Researcher: The target is the addiction module toxin RelE from a Chromatiales bacterium, possibly a single domain of it: MKLSFTSRASDDVQSIARFYARLHRSLGVDFINELYRTVSHLPANPELAPRVFRAYRRLTLRRFPYYVIYRIDREANLIRIAAVFHQHRRPDDWRGRVEEPTATYKITRIAA

The starting nanobody, numbered sequentially along its chain: EVQLVESGGGLVQAGGSLRLSCVASGITIENNFLAWYRQPPGNERDWVATIWEDSTAYADSVKGRFTVSRDNAKNTLYLQMNSLEPEDTATYYCWDFLANIWGQGTLVTVSS

The predicted pose of the binder on its target:
């Protein structure tokens, strides 16, 4: 099973990494590494976290005060990461996003 | 088609240096989270280094010896490896985190 970030989840990751990079040179990358380490276990154990809203599940990052919202798309054989948000934010902040049509992070084409 | 293609691997004596390249096609690397991983023979892939914007981080085992960098104009990620040790022998992979795309790998063999 592969990992896939939605376009909005990708934006979350970039915004958070940029916030940390302004605090210290290495913290943005430290956040990215911790996020990857945490979600990389999902392909082997997709039901690691319980459902918290509809089909969505929530993982906690150990070193950073953020939750990862994901779902299992068994038809596509994907783990879809839908949001990464601060643990003190209200659930309504991400629930609206996951009711929208899912968009996968799109690879930017090289300009001609 | 989006591809990452590693090159620059080979056989080198302990204490030597190599520079690996990872050329991206079909994707711009400028603002992407890019990493080097390595897979020693018979082992799992281990994280080596990550770069995003101006932030870098390194595994403890390579810190001070390896340098990750990129050339946005050439759409290329680099890994400069100095003071190579036999324990650095592995297939080296570049990886784009959010696109979840791996290169095919380039073999580095460090002889004692």
């Amino acid at each position: 099973m592969k990992l896939s970030f939605t376009s909005r989840a990708s934006d979350d990751v970039q915004s958070i990494a940029r916030f940390y990079a302004r605090l210290h040179r290495s913290l943005g990358v430290d956040f990215i590494n911790e996020l990857y380490r945490t979600v990389s276990h999902l392909p082997a154990n997709p039901e690691l976290a319980p459902r918290v809203f509809r089909a969505y599940r929530r993982l906690t990052l150990r070193r950073f005060p953020y939750y990862v919202i994901y779902r299992i798309d068994r038809e596509a054989n994907l783990i879809r990461i839908a949001a990464v948000f601060h643990q003190h934010r209200r659930p309504d902040d991400w629930r609206g996003r996951v009711e929208e049509p899912t968009a996968t992070y799109k690879i930017t084409r090289i300009a001609a | 088609e989006v591809q990452l293609v590693e090159s620059g691997g080979g056989l080198v004596q302990a204490g030597g240096s190599l520079r690996l390249s990872c050329v991206a096609s079909g994707i711009t690397i400028e603002n992407n989270f890019l990493a080097w991983y390595r897979q020693p023979p018979g082992n799992e892939r281990d994280w080596v280094a990550t770069i995003w914007e101006d932030s870098t981080a390194y595994a403890d085992s390579v810190k001070g010896r390896f340098t990750v960098s990129r050339d946005n104009a050439k759409n290329t990620l680099y890994l400069q490896m100095n003071s190579l040790e036999p324990e650095d022998t592995a297939t080296y992979y570049c990886w784009d985190f959010l696109a979840n795309i791996w290169g095919q790998g380039t073999l580095v063999t460090v002889s004692s």

Modeller: Every structure and outcome here is a computed prediction, and none rests on a binding measurement.

Researcher: The first step combines N32->A in CDR1, A57->S in CDR2 and F97->Y in CDR3. N32 grazes target Y105, A57 rests on target V29, and F97 sits against target F5, I32, L35 and Y36. Is the binder predicted to be weaker or stronger?

Modeller: Much stronger, so this becomes the parent sequence. Y97 keeps I32 and Y36, gives up F5 and L35, and hydrogen-bonds to target N33. A32 has no steady contact, and S57 skims V29 and N33. The binder's N31 backbone and W52 also gain hydrogen bonds to target Q14. The tyrosine hydroxyl plausibly helps, but no single mutation can take the credit.

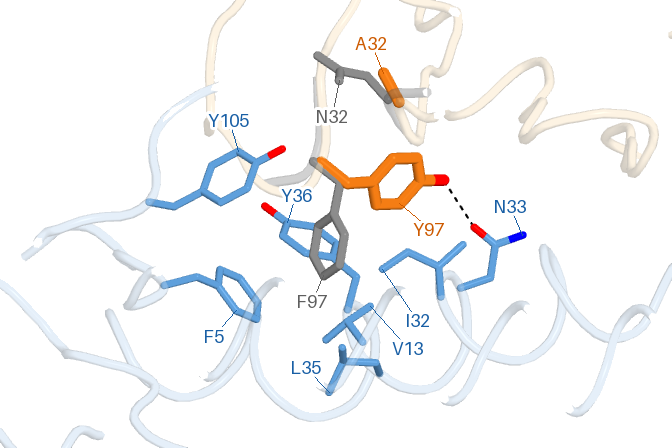
F97->Y and N32->A near target I32, N33, Y36 and Y105, with old side chains gray, new ones orange and target residues blue. In every panel, a dashed line is a polar contact in that particular model; a bond that most other predictions lack is treated as absent in the text.

Researcher: S57 only brushes target V29 and N33. Should I expect S57->I to boost binding?

Modeller: No, expect a steep decline. The model no longer places the binder reliably, so the parent stays. Alanine and serine both fit here, which suggests too little room for a bulky, branched side chain.

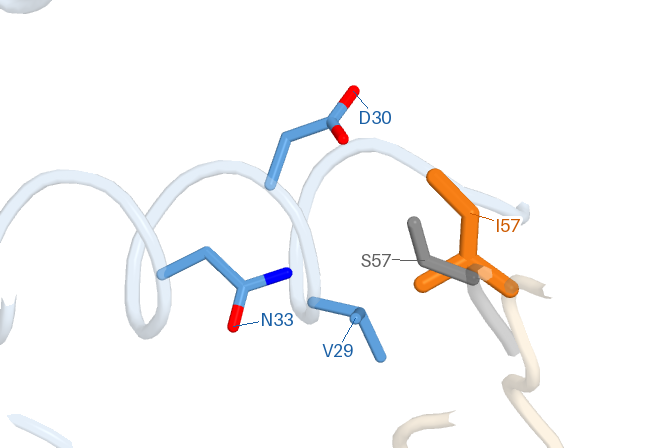
S57->I beside target V29, D30 and N33.

Researcher: Y97 lies against target I32 and Y36 and hydrogen-bonds to N33. Tighter or looser binding after Y97->W?

Modeller: Far looser in the prediction, with no dependable binding arrangement, so we keep tyrosine. Tryptophan lacks the hydroxyl, and its double ring may be too wide for a site that accommodates phenylalanine or tyrosine.

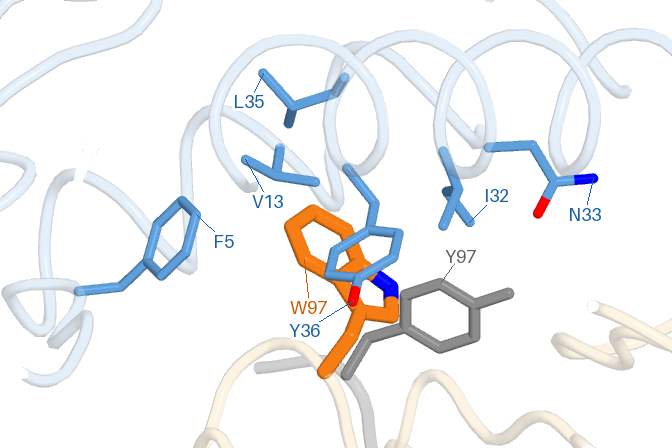
Y97->W with target F5, I32, N33 and Y36.

Researcher: Next come F33->L, L98->F and A99->L. F33, in CDR1, nestles against target V13, Q14, A17 and I32. In CDR3, L98 meets target F5, S10, V13 and Y105, while A99 grazes Y105 and I107. Is this variant a stronger binder?

Modeller: No, it's predicted to be much weaker and is dropped. Its position on the target becomes uncertain. Shrinking F33 could leave a gap while the larger CDR3 residues crowd their neighbors, but these effects can't be separated.

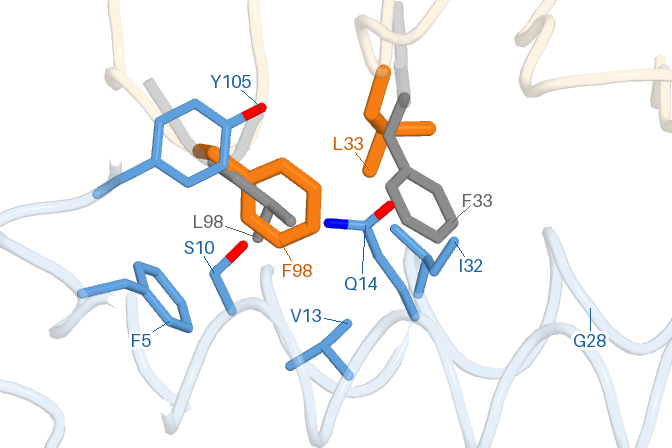
L98->F and F33->L among target F5, S10, V13, Q14 and I32.

Researcher: W95, at the base of CDR3, leans on target Y36. Would W95->F likely compromise the binder's hold?

Modeller: Unlikely; the hold is predicted to tighten, and F95 joins the parent sequence. It still leans on Y36, so the contacts alone don't explain the gain. Perhaps the smaller ring fits more comfortably while preserving the aromatic pairing.

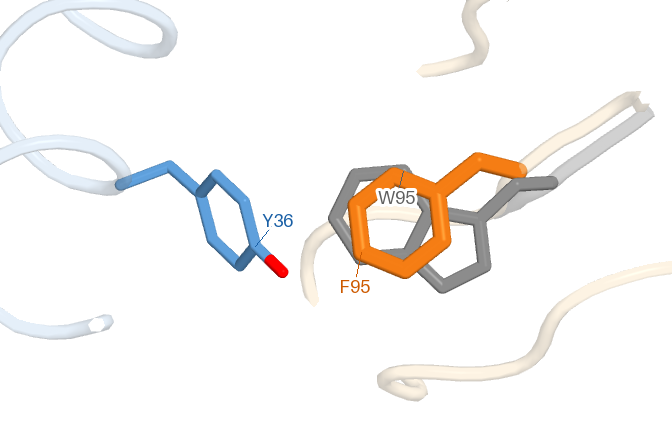
W95->F next to target Y36.

Researcher: Now F33->Y, with T50->V and T56->I in CDR2. F33 covers target V13, Q14, A17 and I32. T50 touches target V29 and hydrogen-bonds to N33, and T56 skims S26 and V29. Weaker or stronger?

Modeller: Much weaker, by prediction, and the parent stands. No trustworthy complex emerges. Valine cannot make threonine's hydrogen bond, and tyrosine brings a polar group to a mostly nonpolar patch, though this step can't tell us which matters.

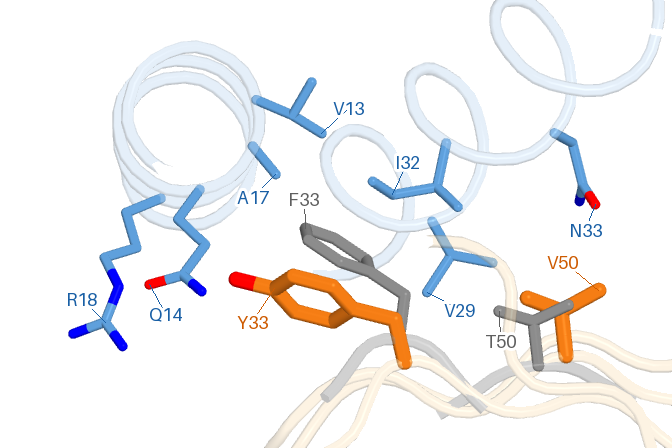
F33->Y and T50->V near target V13, A17, V29, I32 and N33.

Researcher: Take I27->E and N31->D in CDR1, plus W52->M in CDR2. I27 brushes target K106, R109 and I110, N31's backbone hydrogen-bonds to target Q14, and W52 spreads over A17, R18 and A21. Should I expect a boost?

Modeller: No, expect a large decline; none of these is kept. The binder shifts, and M52 lies on target A17, G28 and V29. E27 only grazes A111, D31 has no steady contact, and binder F33 loses target V13. A flexible methionine may brace against the helix less well than a broad ring, but the added charges could also contribute.

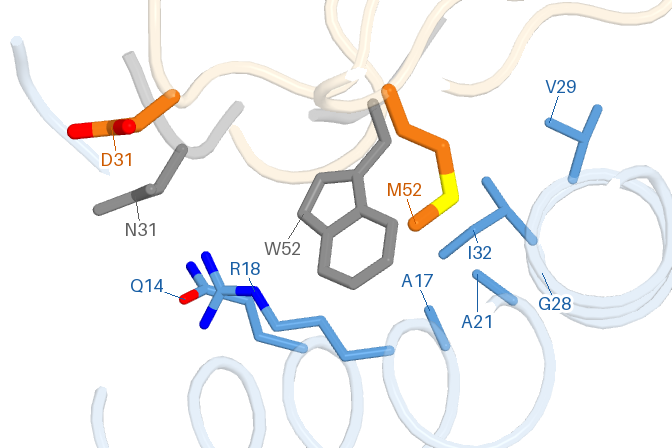
W52->M and N31->D with target Q14, A17, R18, A21, G28 and V29.

Researcher: What about F33->Y alone, at that patch of target V13, Q14, A17 and I32? Tighter or looser?

Modeller: Predicted to be far looser, again without a reliable placement, so F33 stays. The extra hydroxyl probably meets a snug surface with neither room nor a suitable partner. This mutation could by itself account for the earlier decline alongside T50->V and T56->I.

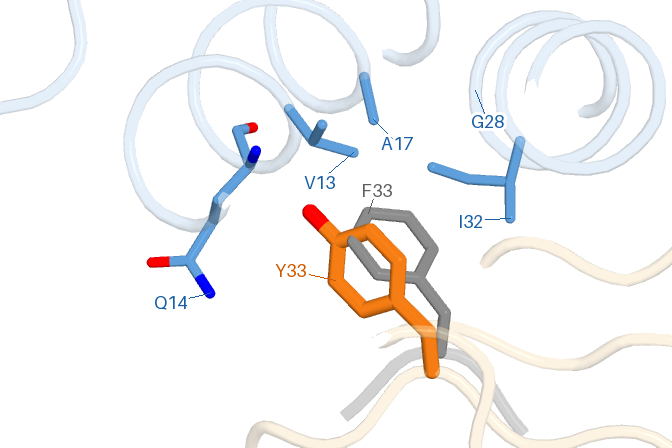
F33->Y against target V13, Q14, A17 and I32.

Researcher: N100, in CDR3, lightly touches target K2, L3 and Y36. Is the N100->K variant a stronger binder?

Modeller: No, it's modelled as a much weaker one, and the parent is unchanged. K100 rests on L3, and binder S55 gains a hydrogen bond to the backbone of target V29, neither of which explains the drop. A positive charge near target K2 may be unfavorable.

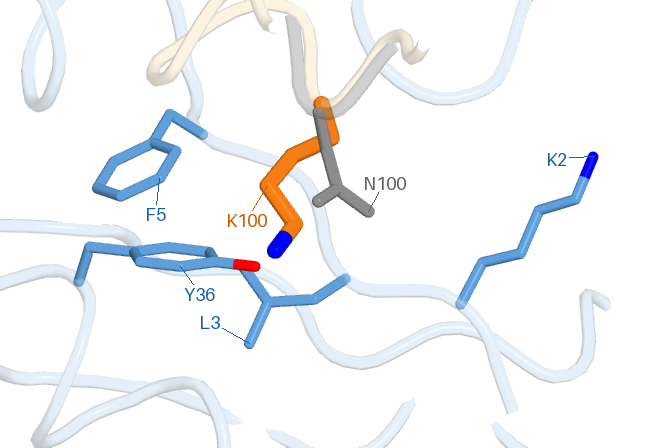
N100->K near target K2, L3, F5 and Y36.

Researcher: Consider T28->D, W52->F and Y97->F. T28, in CDR1, hydrogen-bonds through its backbone to target R109. W52 covers target A17, R18 and A21, and Y97 contacts I32, Y36 and N33. Would these likely compromise the hold?

Modeller: Yes, the prediction has it badly compromised, so they are discarded. D28 has no steady contact, and F52 no longer reaches A21. F97 regains F5 and L35 but cannot hydrogen-bond to N33. Any of these losses could matter, and the extra nonpolar contact apparently doesn't compensate.

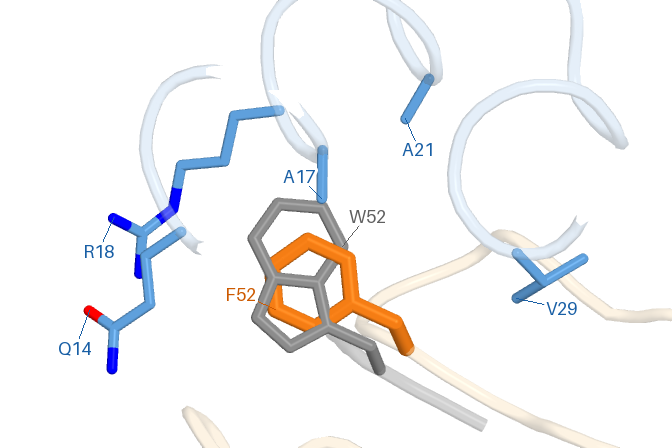
W52->F beside target Q14, A17, R18 and A21.

Researcher: Next is F33->L with E53->V and S55->Q in CDR2. F33 sits on target V13, Q14, A17 and I32. E53 forms a salt bridge with target R18, and S55 touches V29 and hydrogen-bonds to the R25 backbone. Weaker or stronger?

Modeller: Far weaker in the model, which finds no convincing way to seat the binder. We stay with the parent. Valine cannot form the salt bridge, and glutamine may be too long for serine's spot. F33->L has now appeared in two unfavorable combinations, which makes it suspect without isolating it.

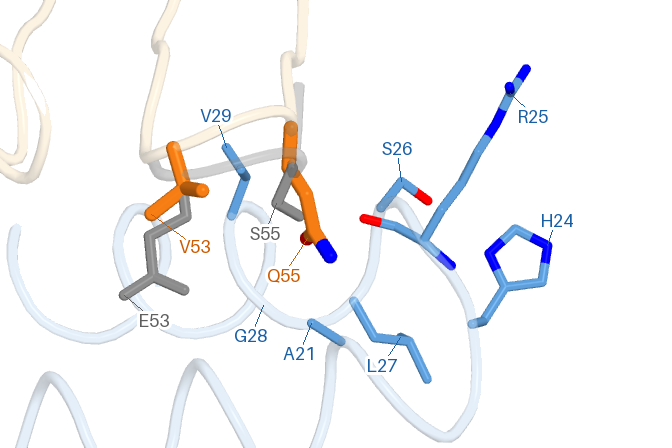
S55->Q and E53->V near target A21, R25, G28 and V29.

Researcher: Then G26->V in CDR1, with Y97->G and A99->E. G26 grazes target I110, Y97 engages target I32, N33 and Y36, and A99 now rests on K106. Should I expect better binding?

Modeller: No, expect a sharp decline, and the parent remains. V26 meets I110 and makes a backbone hydrogen bond with target A111, while E99 lies against R109. But G97 only skims F5 and Y36, binder F33 loses target A17, and binder L98 loses S10 and V13. Removing the central ring probably costs more than these peripheral contacts return.

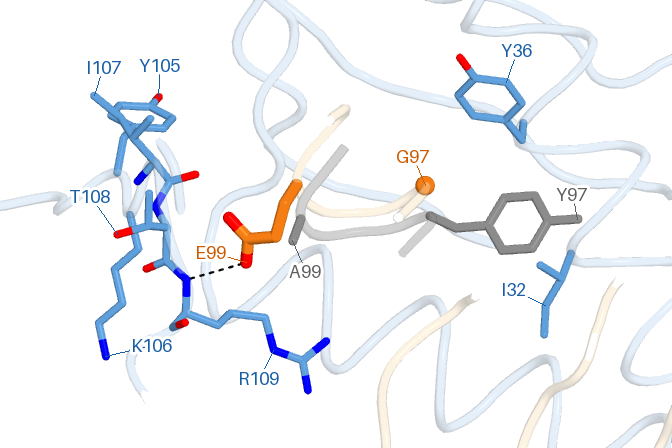
A99->E and Y97->G with target I32, Y36, K106 and R109.

Researcher: D96, in CDR3, forms a salt bridge with target R109. Tighter or looser after D96->F?

Modeller: Neither, really, in the prediction, so D96 stays. F96 has no steady contact, but the binder's L98 backbone and N100 gain hydrogen bonds to target Y36. Either these offset the loss or the salt bridge to that target loop contributes little.

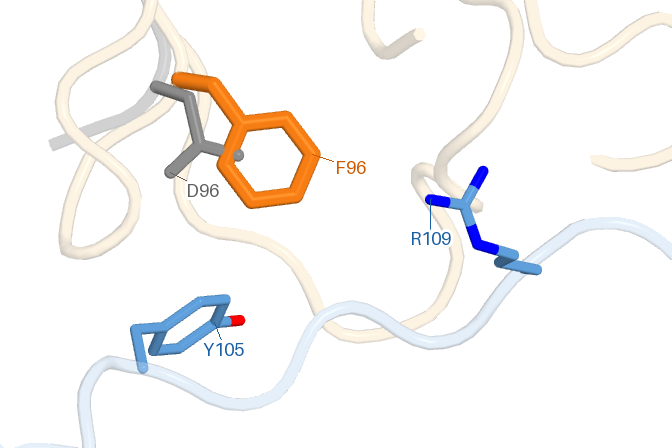
D96->F near target Y105 and R109.

Researcher: I27 just brushes target K106, R109 and I110. Is the I27->L variant a stronger binder?

Modeller: No, it's expected to bind about as well and isn't adopted. L27 still grazes R109 and I110. Such a loose contact probably doesn't distinguish between two similar nonpolar side chains.

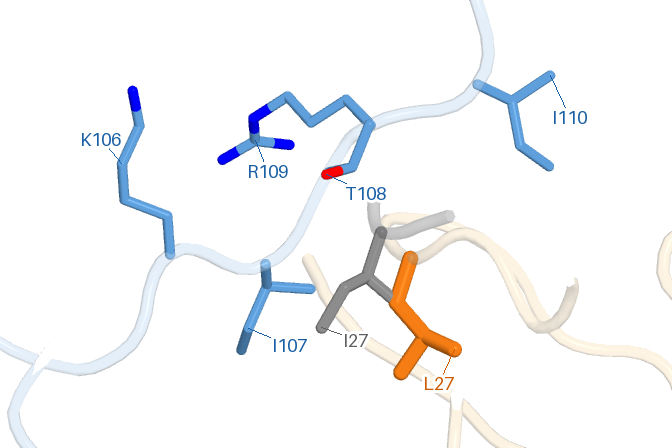
I27->L alongside target K106, R109 and I110.

Researcher: N100 makes only glancing contact with target K2, L3 and Y36. Would N100->T likely compromise the hold?

Modeller: Unlikely; the predicted hold tightens, and T100 enters the parent sequence. It hydrogen-bonds to the backbone of target L3 and nestles against L3 and F5. Threonine seems to suit this strand by offering both a hydroxyl and a methyl group, without lysine's length or charge.

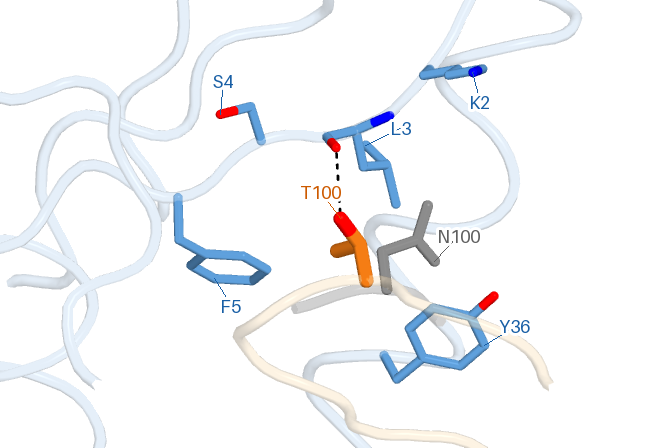
N100->T beside target K2, L3, S4 and F5.

Researcher: D54, in CDR2, hydrogen-bonds through its backbone to target R25. Weaker or stronger with D54->E?

Modeller: Neither, as modelled, so we keep D54. E54 has no steady contact, and binder I27 loses its contact with target R109. That so little changes suggests both contacts are minor.

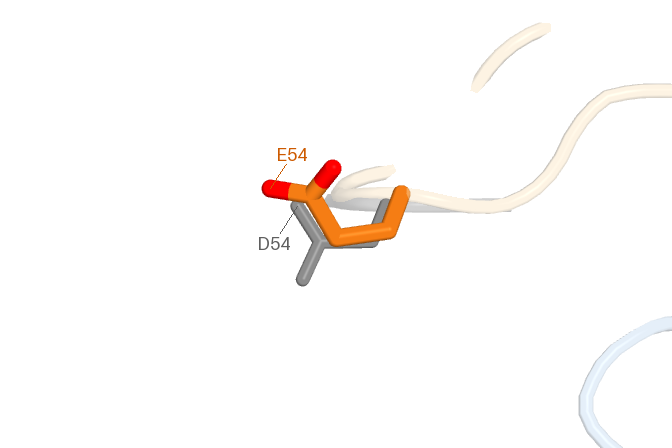
D54->E, with no target residue close enough to be drawn.

Researcher: Which design comes out best overall?

Modeller: The one carrying N32->A, A57->S, W95->F, F97->Y and N100->T. It is predicted to bind far better than the start, with a confidently modelled interface: EVQLVESGGGLVQAGGSLRLSCVASGITIENAFLAWYRQPPGNERDWVATIWEDSTSYADSVKGRFTVSRDNAKNTLYLQMNSLEPEDTATYYCFDYLATIWGQGTLVTVSS

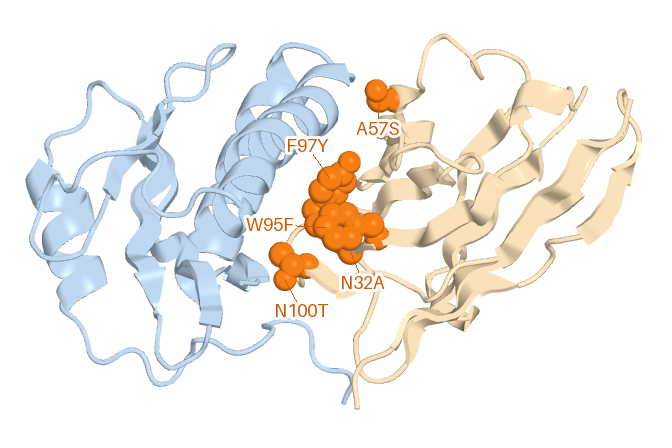
The whole final complex, with the target pale blue, the binder pale orange and side chains that differ from the start as orange spheres.

Researcher: What does this target want from a binder?

Modeller: The predictions favor well-fitted aromatic rings against its helices. That means binder F33 on target V13, Q14, A17 and I32, binder F95 on target Y36, and binder Y97 on target I32 and Y36 with a hydrogen bond to N33. Binder W52 spans target A17, R18 and A21, and L98 covers target F5, S10 and V13, though both were only changed in combinations.

Around that core, they favor a small residue at binder position 57 and threonine at 100, against the target's L3 and F5. The polar links from binder T50, E53 and S55 to target N33, R18 and R25 look worth preserving, although none was tested alone. Binder positions 27, 54 and 96 tolerate the single substitutions tried.

The predictions argue against tyrosine at 33, isoleucine at 57, tryptophan at 97 and lysine at 100, and against trading contacts on the helices for new ones on the target's C-terminal loop.